Tuning a minibinder against restriction endonuclease subunit R

The target is restriction endonuclease subunit R from Bacteroidota, possibly a single domain of it.

Target sequence: MNYEGFNNDEWKFEKFVKVMELKTRIVDGRKEIFDEFRGRYVEFTPEENVRQWFAHVLVDTYAYPRGRIGIEISLSIRRKIYRSDLIVFDKEGKPWMVVECKSPEVNLTEKVFDQAVRYNHVLKAVFIVLTNGKSTIVMKPDYNTGKIEFLSELPFYSAR

Starting binder sequence: MSIKEKLEELKKELEEIIKMLDNGEDLEEIWEKLKKLFNKIERFQEKHSSGFSEEIWEEFDELYDKLVEAFMKVFKKLKKQ

A model of the two together, with the target as the first chain:
Amino acid sequence: MNYEGFNNDEWKFEKFVKVMELKTRIVDGRKEIFDEFRGRYVEFTPEENVRQWFAHVLVDTYAYPRGRIGIEISLSIRRKIYRSDLIVFDKEGKPWMVVECKSPEVNLTEKVFDQAVRYNHVLKAVFIVLTNGKSTIVMKPDYNTGKIEFLSELPFYSAR
Amino acid sequence: MSIKEKLEELKKELEEIIKMLDNGEDLEEIWEKLKKLFNKIERFQEKHSSGFSEEIWEEFDELYDKLVEAFMKVFKKLKKQ
């Protein structure tokens, strides 16, 4: 089944905003990418590149405060460790958006987004986002009915 | 400079940008100014928020809301170009 989601090329948000260039370096023949959210260089991988790129899109285009974005944060939920890929907290410190980042080679099929929803559902975030750098799916689950609304655009960050 | 005075400077910068938008000035220039102001506001909050009174928090939240509204307005216009 084809899902309806963003195509990053068609969405063209880079066209409106010059995305901050990601900082990279080479140490002992290994490429690293700077993560300003964790305050250190981490190993460069295609997935990490997508994660850093998407975090900067949120900040540079959609007014997300850097201080409310967490990357690879561990949360304890009902005695299990949940590890977020990228998570945004609202001003009350609750999960507002969770983002699952995939390498560009991973196709965003129905199976992939179903797994992302099931994995992140426990957080009760307002938005669940899946991206591989080429396509982005923005989902707004209705936790009362079980229905999922698919959005055509990322939401701007809520001030309140 | 006091927290209040710094906050007033940030408000003035936003008001100037909103005037540029109302006057139909270049949208890409306005967008870049909004991004720079957003970074200033983040640094201001990071540096000073432990000392914010309730009154200052209310003013800061209002500034942030107006900034986001300006971002949204410019974004919509850029998307239509």

All structures and binding outcomes here come from computer prediction, and none has been measured.

Q: What happens when binder Met72, in helix 3, is mutated to Glu?

A: The mutation is predicted to improve binding. Both side chains rest against target Phe156, and elsewhere binder Trp31 gains a hydrogen bond to the backbone of target Phe16. Glu may cover the ring with its carbons while leaving its charge in water, though the contacts do not settle the cause. This variant becomes the reference, the best design so far, on which further mutations are made and judged.

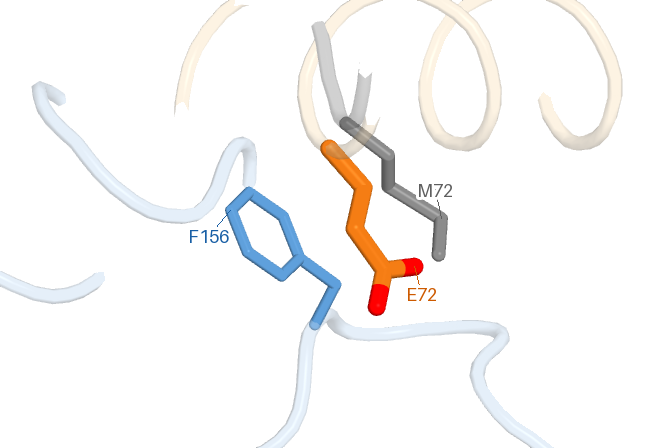
Met72 to Glu beside target Phe156, with the old side chain in gray, the new one in orange and the target in blue. Here and below, any dashes link polar atoms that lie close in one sampled model; the description keeps to bonds found in a majority of the models.

Q: What does Glu42 to Asn do in the binder's helix 2?

A: Predicted affinity decreases sharply. Glu42 lies against target Arg66, pairs with its charge and hydrogen-bonds to its backbone. With Asn, the binder cannot be placed reliably on the target. The shorter, neutral side chain probably gives up both the reach and the attraction that this arginine calls for. Glu42 stays.

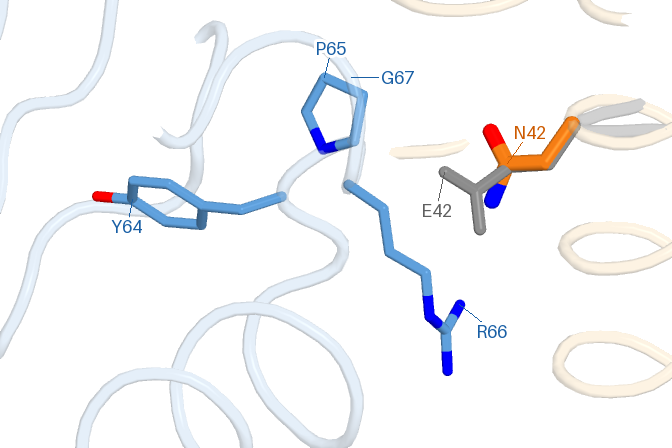
Glu42 to Asn, overlaid on the reference pose, with target Tyr64, Pro65, Arg66 and Gly67.

Q: How does the binder fare with Phe71 to Ala and Glu72 to Gln, both in helix 3?

A: It comes out far behind in the prediction, with no dependable bound arrangement. In the reference, Phe71 sits against target Thr61, Ala63 and Phe156, and Glu72 also touches that phenylalanine. Ala would probably leave a hollow where the ring was, but the two mutations cannot be judged separately. Neither is kept.

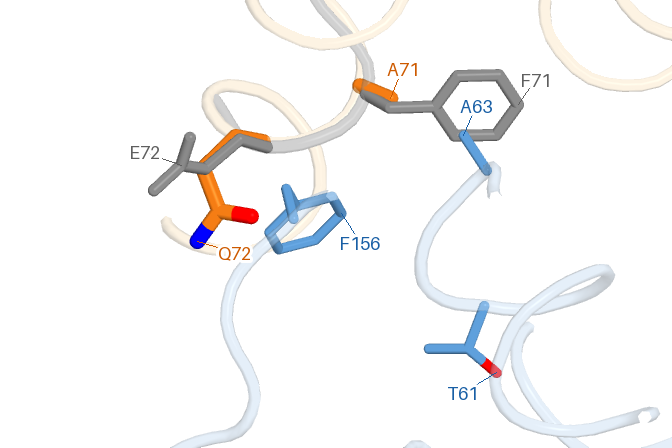
Phe71 to Ala and Glu72 to Gln, overlaid on the reference pose, with target Thr61, Ala63 and Phe156.

Q: What about Asp65 to Glu with Phe75 to Tyr, on the same binder helix?

A: The pair is predicted to boost binding greatly. Tyr75 keeps the old ring's contacts with target Thr61, Tyr62 and Phe156, extends to Phe16 and Glu153, and hydrogen-bonds to Tyr62. A ring tipped with a hydroxyl seems to suit this mix of aromatic and polar neighbors. The longer Glu65 forms a salt bridge with target Arg160, which Asp only grazed.

Binder Phe71 and Lys79 also gain contact with target Thr61 and Glu14, respectively, while binder Trp31 loses its hydrogen bond. Either mutation could contribute, and both enter the new reference.

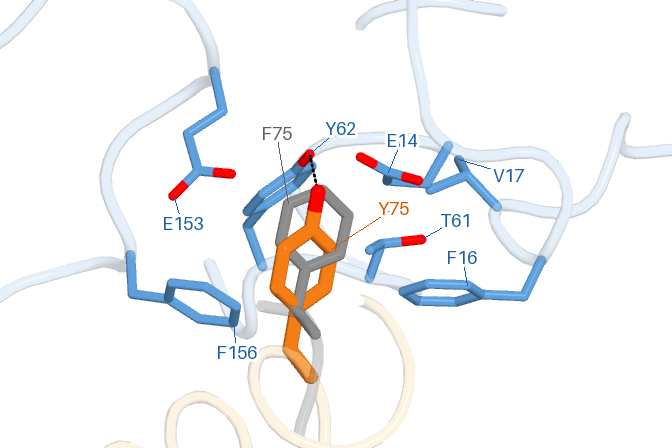
Phe75 to Tyr among target Glu14, Phe16, Val17, Thr61, Tyr62, Glu153 and Phe156.

Q: What follows from Trp31 to Phe and Asn39 to Lys in the binder's helix 2?

A: Predicted affinity increases. Phe31 keeps Trp's contact with target Thr61 and adds target Phe16, and binder Phe38 now reaches target Tyr64. Lys39, however, trades a hydrogen bond to target Arg66 for a positive charge close to that positive side chain. Better aromatic packing may outweigh the repulsion, although neither mutation is tested alone. Both are carried into the reference.

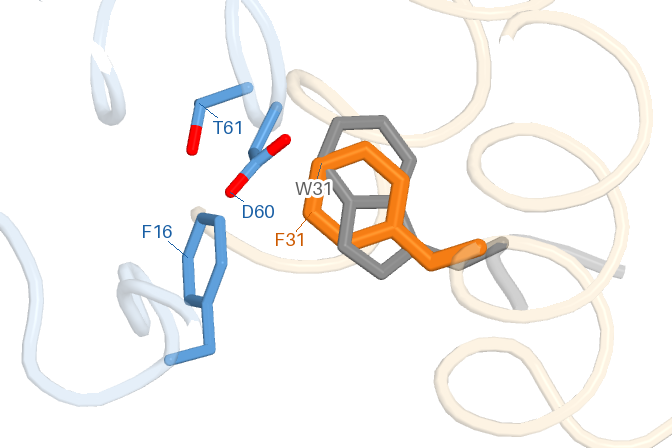
Trp31 to Phe with target Phe16, Asp60 and Thr61.

Q: How does binder Gln45 to Phe, further along helix 2, turn out?

A: It is predicted to be strongly deleterious. Neither side chain touches the target consistently, and binder Phe38 even gains contact with target Pro65, so the contacts do not explain the result. The reference keeps Gln45.

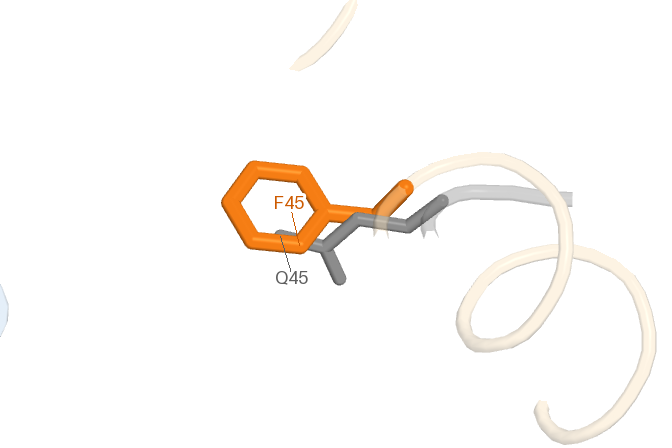
Gln45 to Phe, with no target residue near enough to draw.

Q: What is the effect of Tyr75 to Met with Leu78 to Gly, near the end of the binder's helix 3?

A: They are predicted to impair binding severely. Met75 touches target Phe13, Thr61, Tyr62 and Phe156 but lacks the tyrosine's hydrogen bonds to target Tyr62 and Glu153. Gly78 hardly reaches target Phe16, where Leu rested, and glycine also tends to weaken helices. Binder Lys79 loses its packing against target Glu14 and Phe16. New contacts, from binder Leu27 and Glu28 to target Phe16 and from binder Phe31 to target Val17, apparently do not compensate. The variant is dropped.

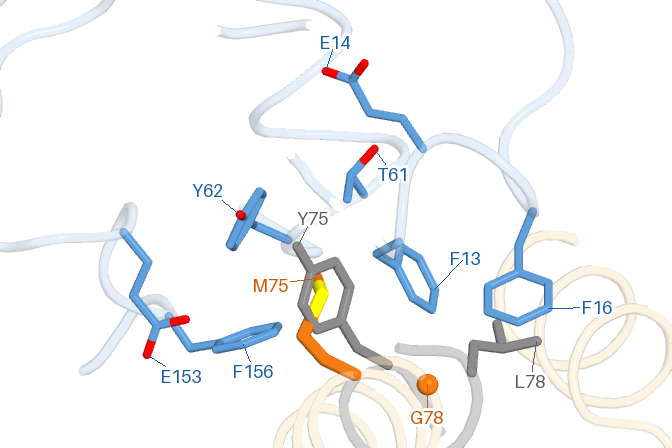
Tyr75 to Met and Leu78 to Gly with target Phe13, Glu14, Phe16, Thr61, Tyr62, Glu153 and Phe156.

Q: What if the binder takes Lys35 to Tyr in helix 2 and Glu72 to Leu in helix 3?

A: Predicted affinity decreases steeply, and the binder's placement becomes uncertain. In the reference, Lys35 lies against target Asp60 and Glu72 against target Phe156. A bulky ring may suit the acidic Asp60 less than a flexible, positive lysine does, but Leu72 could also be responsible. The reference stands.

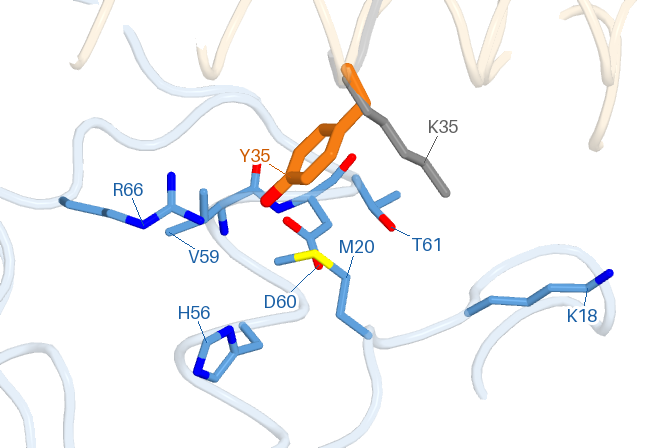
Lys35 to Tyr, overlaid on the reference pose, with target Lys18, Met20, His56, Val59, Asp60, Thr61 and Arg66.

Q: How do binder Phe38 to Tyr, in helix 2, and Lys79 to Ser, in helix 3, perform together?

A: They are predicted to diminish binding greatly, leaving no trustworthy model of the complex. Phe38 normally nestles against target Val59, Ala63 and Tyr64, a largely nonpolar patch where a hydroxyl may be costly to bury. Lys79 touches target Glu14 and Phe16 and forms a salt bridge with target Glu153, which a short, neutral Ser cannot reproduce. Either change might account for the result, and both are discarded.

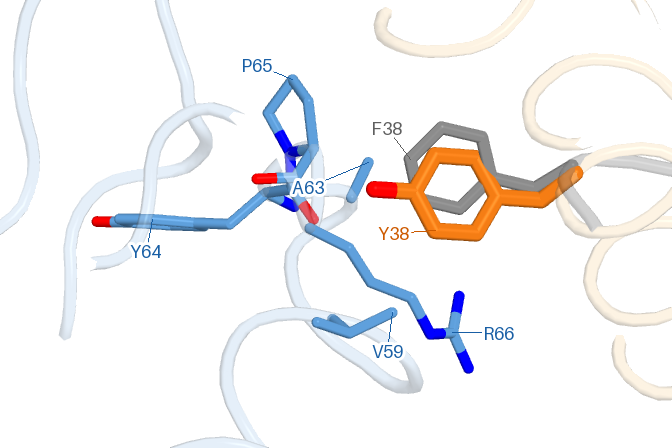
Phe38 to Tyr, overlaid on the reference pose, with target Val59, Ala63, Tyr64, Pro65 and Arg66.

Q: What does binder Phe71 to Gln do on its own?

A: This variant comes out far behind in the prediction. Gln still touches target Phe156, but replaces the ring's packing against target Thr61 and Ala63 with hydrogen bonds to the backbone of Asp60 and Thr61. Binder Val68 gains contact with target Phe156, while binder Phe38 and Glu42 lose packing against target Val59 and Arg66, respectively. New hydrogen bonds seem a poor exchange for a well-fitted nonpolar ring, and Phe71 is retained.

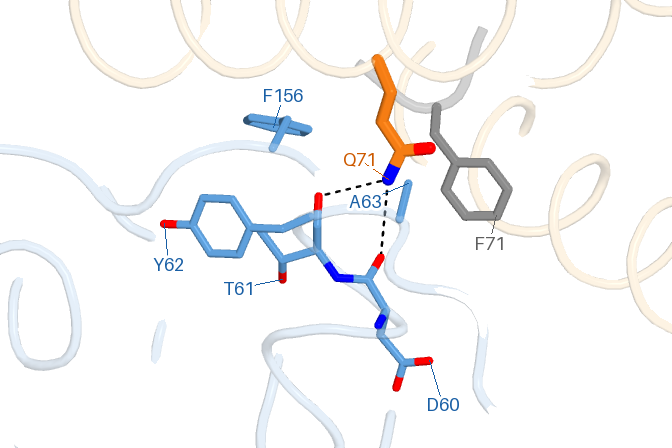
Phe71 to Gln with target Asp60, Thr61, Tyr62, Ala63 and Phe156.

Q: What comes of Glu65 to Arg and Glu72 to Val in the binder?

A: The combination is predicted to be highly deleterious, and no reliable docking emerges. Glu65 has no lasting target contact in the current reference, while Glu72 touches target Phe156. Arg might be repelled by target Arg160, and the branched Val is less comfortable in a helix, but neither explanation is isolated. Both glutamates stay.

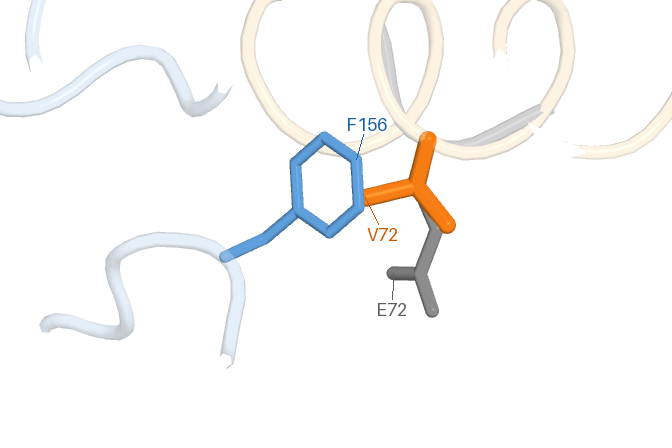
Glu72 to Val, overlaid on the reference pose, with target Phe156.

Q: Where do Lys39 to Phe and Phe71 to Ser leave the binder?

A: It comes out behind in the prediction. Phe39 lies against target Arg66, removing the meeting of like charges. Ser71 keeps contact with target Phe156, now also touched by binder Val68, but loses target Thr61 and Ala63. The setback is milder than with Gln71, perhaps because Phe39 offsets part of it or because Ser is easier to accommodate. Neither mutation is adopted.

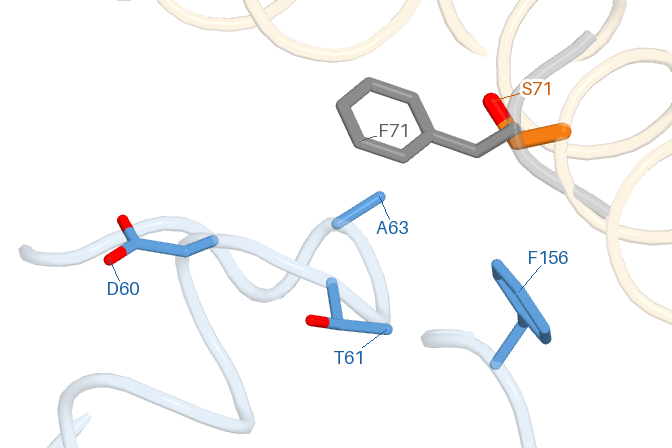
Phe71 to Ser with target Asp60, Thr61, Ala63 and Phe156.

Q: How does binder Glu42 to Asn behave in the current reference?

A: It is again predicted to impair binding severely, with no credible bound position. Glu42 still makes its salt bridge and backbone hydrogen bond with target Arg66, and the gains elsewhere apparently cannot replace them. The reference is unchanged.

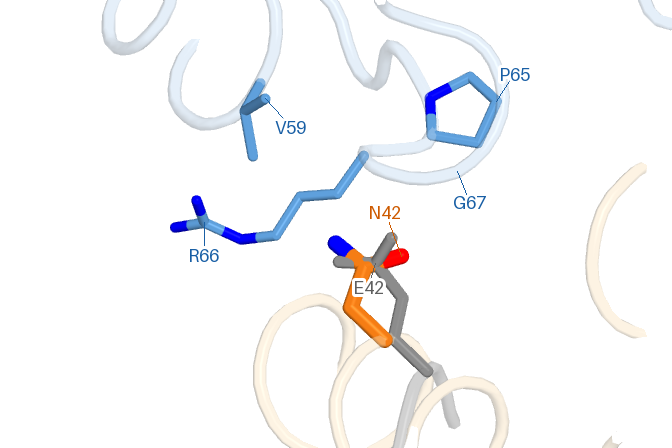
Glu42 to Asn with target Val59, Pro65, Arg66 and Gly67.

Q: What happens with binder Glu65 to Gln?

A: The mutation is predicted to be neutral. Glu65 has no stable partner on the target here, and Gln only brushes target Arg160. The negative charge seems dispensable, which suggests, without proving, that Tyr75 supplied more of their earlier joint gain. The reference keeps Glu65.

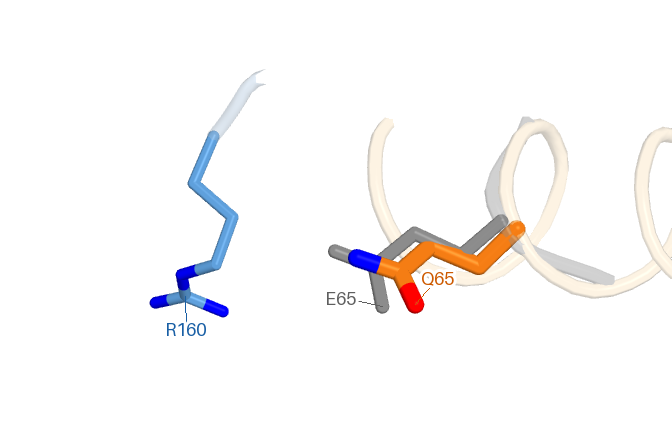
Glu65 to Gln with target Arg160.

Q: What results from binder Lys35 to Thr together with Phe71 to Tyr?

A: Predicted affinity decreases by a wide margin, and the complex cannot be modelled with confidence. The short Thr may lose the lysine's contact with target Asp60, and an added hydroxyl may fit poorly where Phe71 meets target Thr61, Ala63 and Phe156. Their separate effects are unknown, and neither is kept.

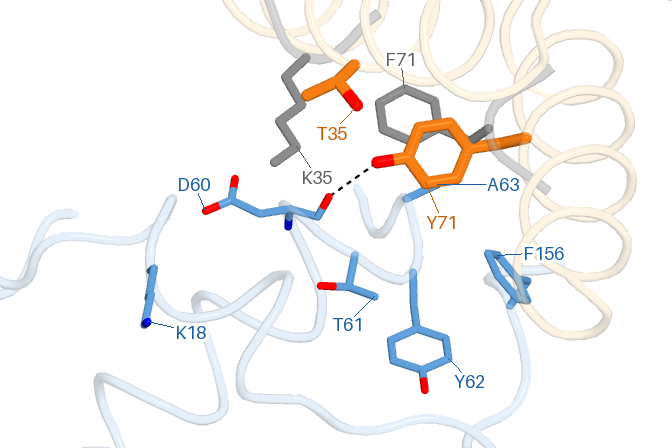
Phe71 to Tyr and Lys35 to Thr with target Lys18, Asp60, Thr61, Tyr62, Ala63 and Phe156.

The best design overall carries Trp31 to Phe, Asn39 to Lys, Asp65 to Glu, Met72 to Glu and Phe75 to Tyr. It comes out far ahead of the starting binder in the prediction, with a confidently modelled interface.

Final binder sequence: MSIKEKLEELKKELEEIIKMLDNGEDLEEIFEKLKKLFKKIERFQEKHSSGFSEEIWEEFDELYEKLVEAFEKVYKKLKKQ

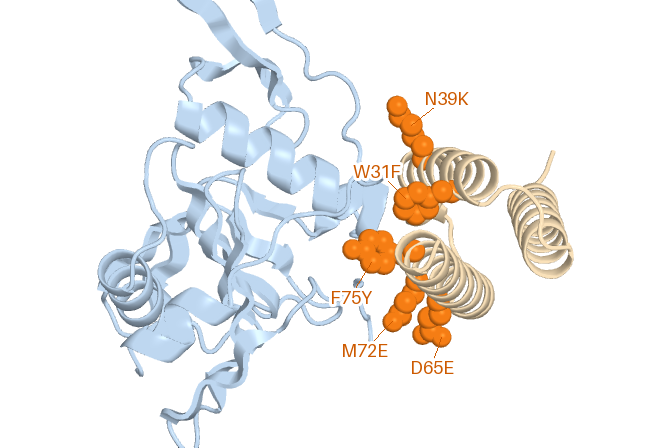
The final complex, with the target in pale blue, the binder in pale orange and side chains that differ from the start as orange spheres.

Against this target, the predictions favor aromatic packing flanked by complementary charges. On the binder's helix 3, they favor Phe71 against target Thr61, Ala63 and Phe156, and Tyr75 hydrogen-bonded to target Tyr62 and Glu153. Glu is preferred to Met at binder position 72. On helix 2, they favor the long, acidic Glu42 facing target Arg66.

With evidence only from paired mutations, they also support binder Phe31 and Leu78 against target Phe16, binder Phe38 on the nonpolar patch around target Val59, and binder Lys35 and Lys79 near target Asp60 and Glu153. Binder position 65 accepts Glu or Gln. The predictions argue against small or polar replacements for binder Phe71, against Asn at position 42, and against Phe at position 45, even though that position makes no consistent contact with the target.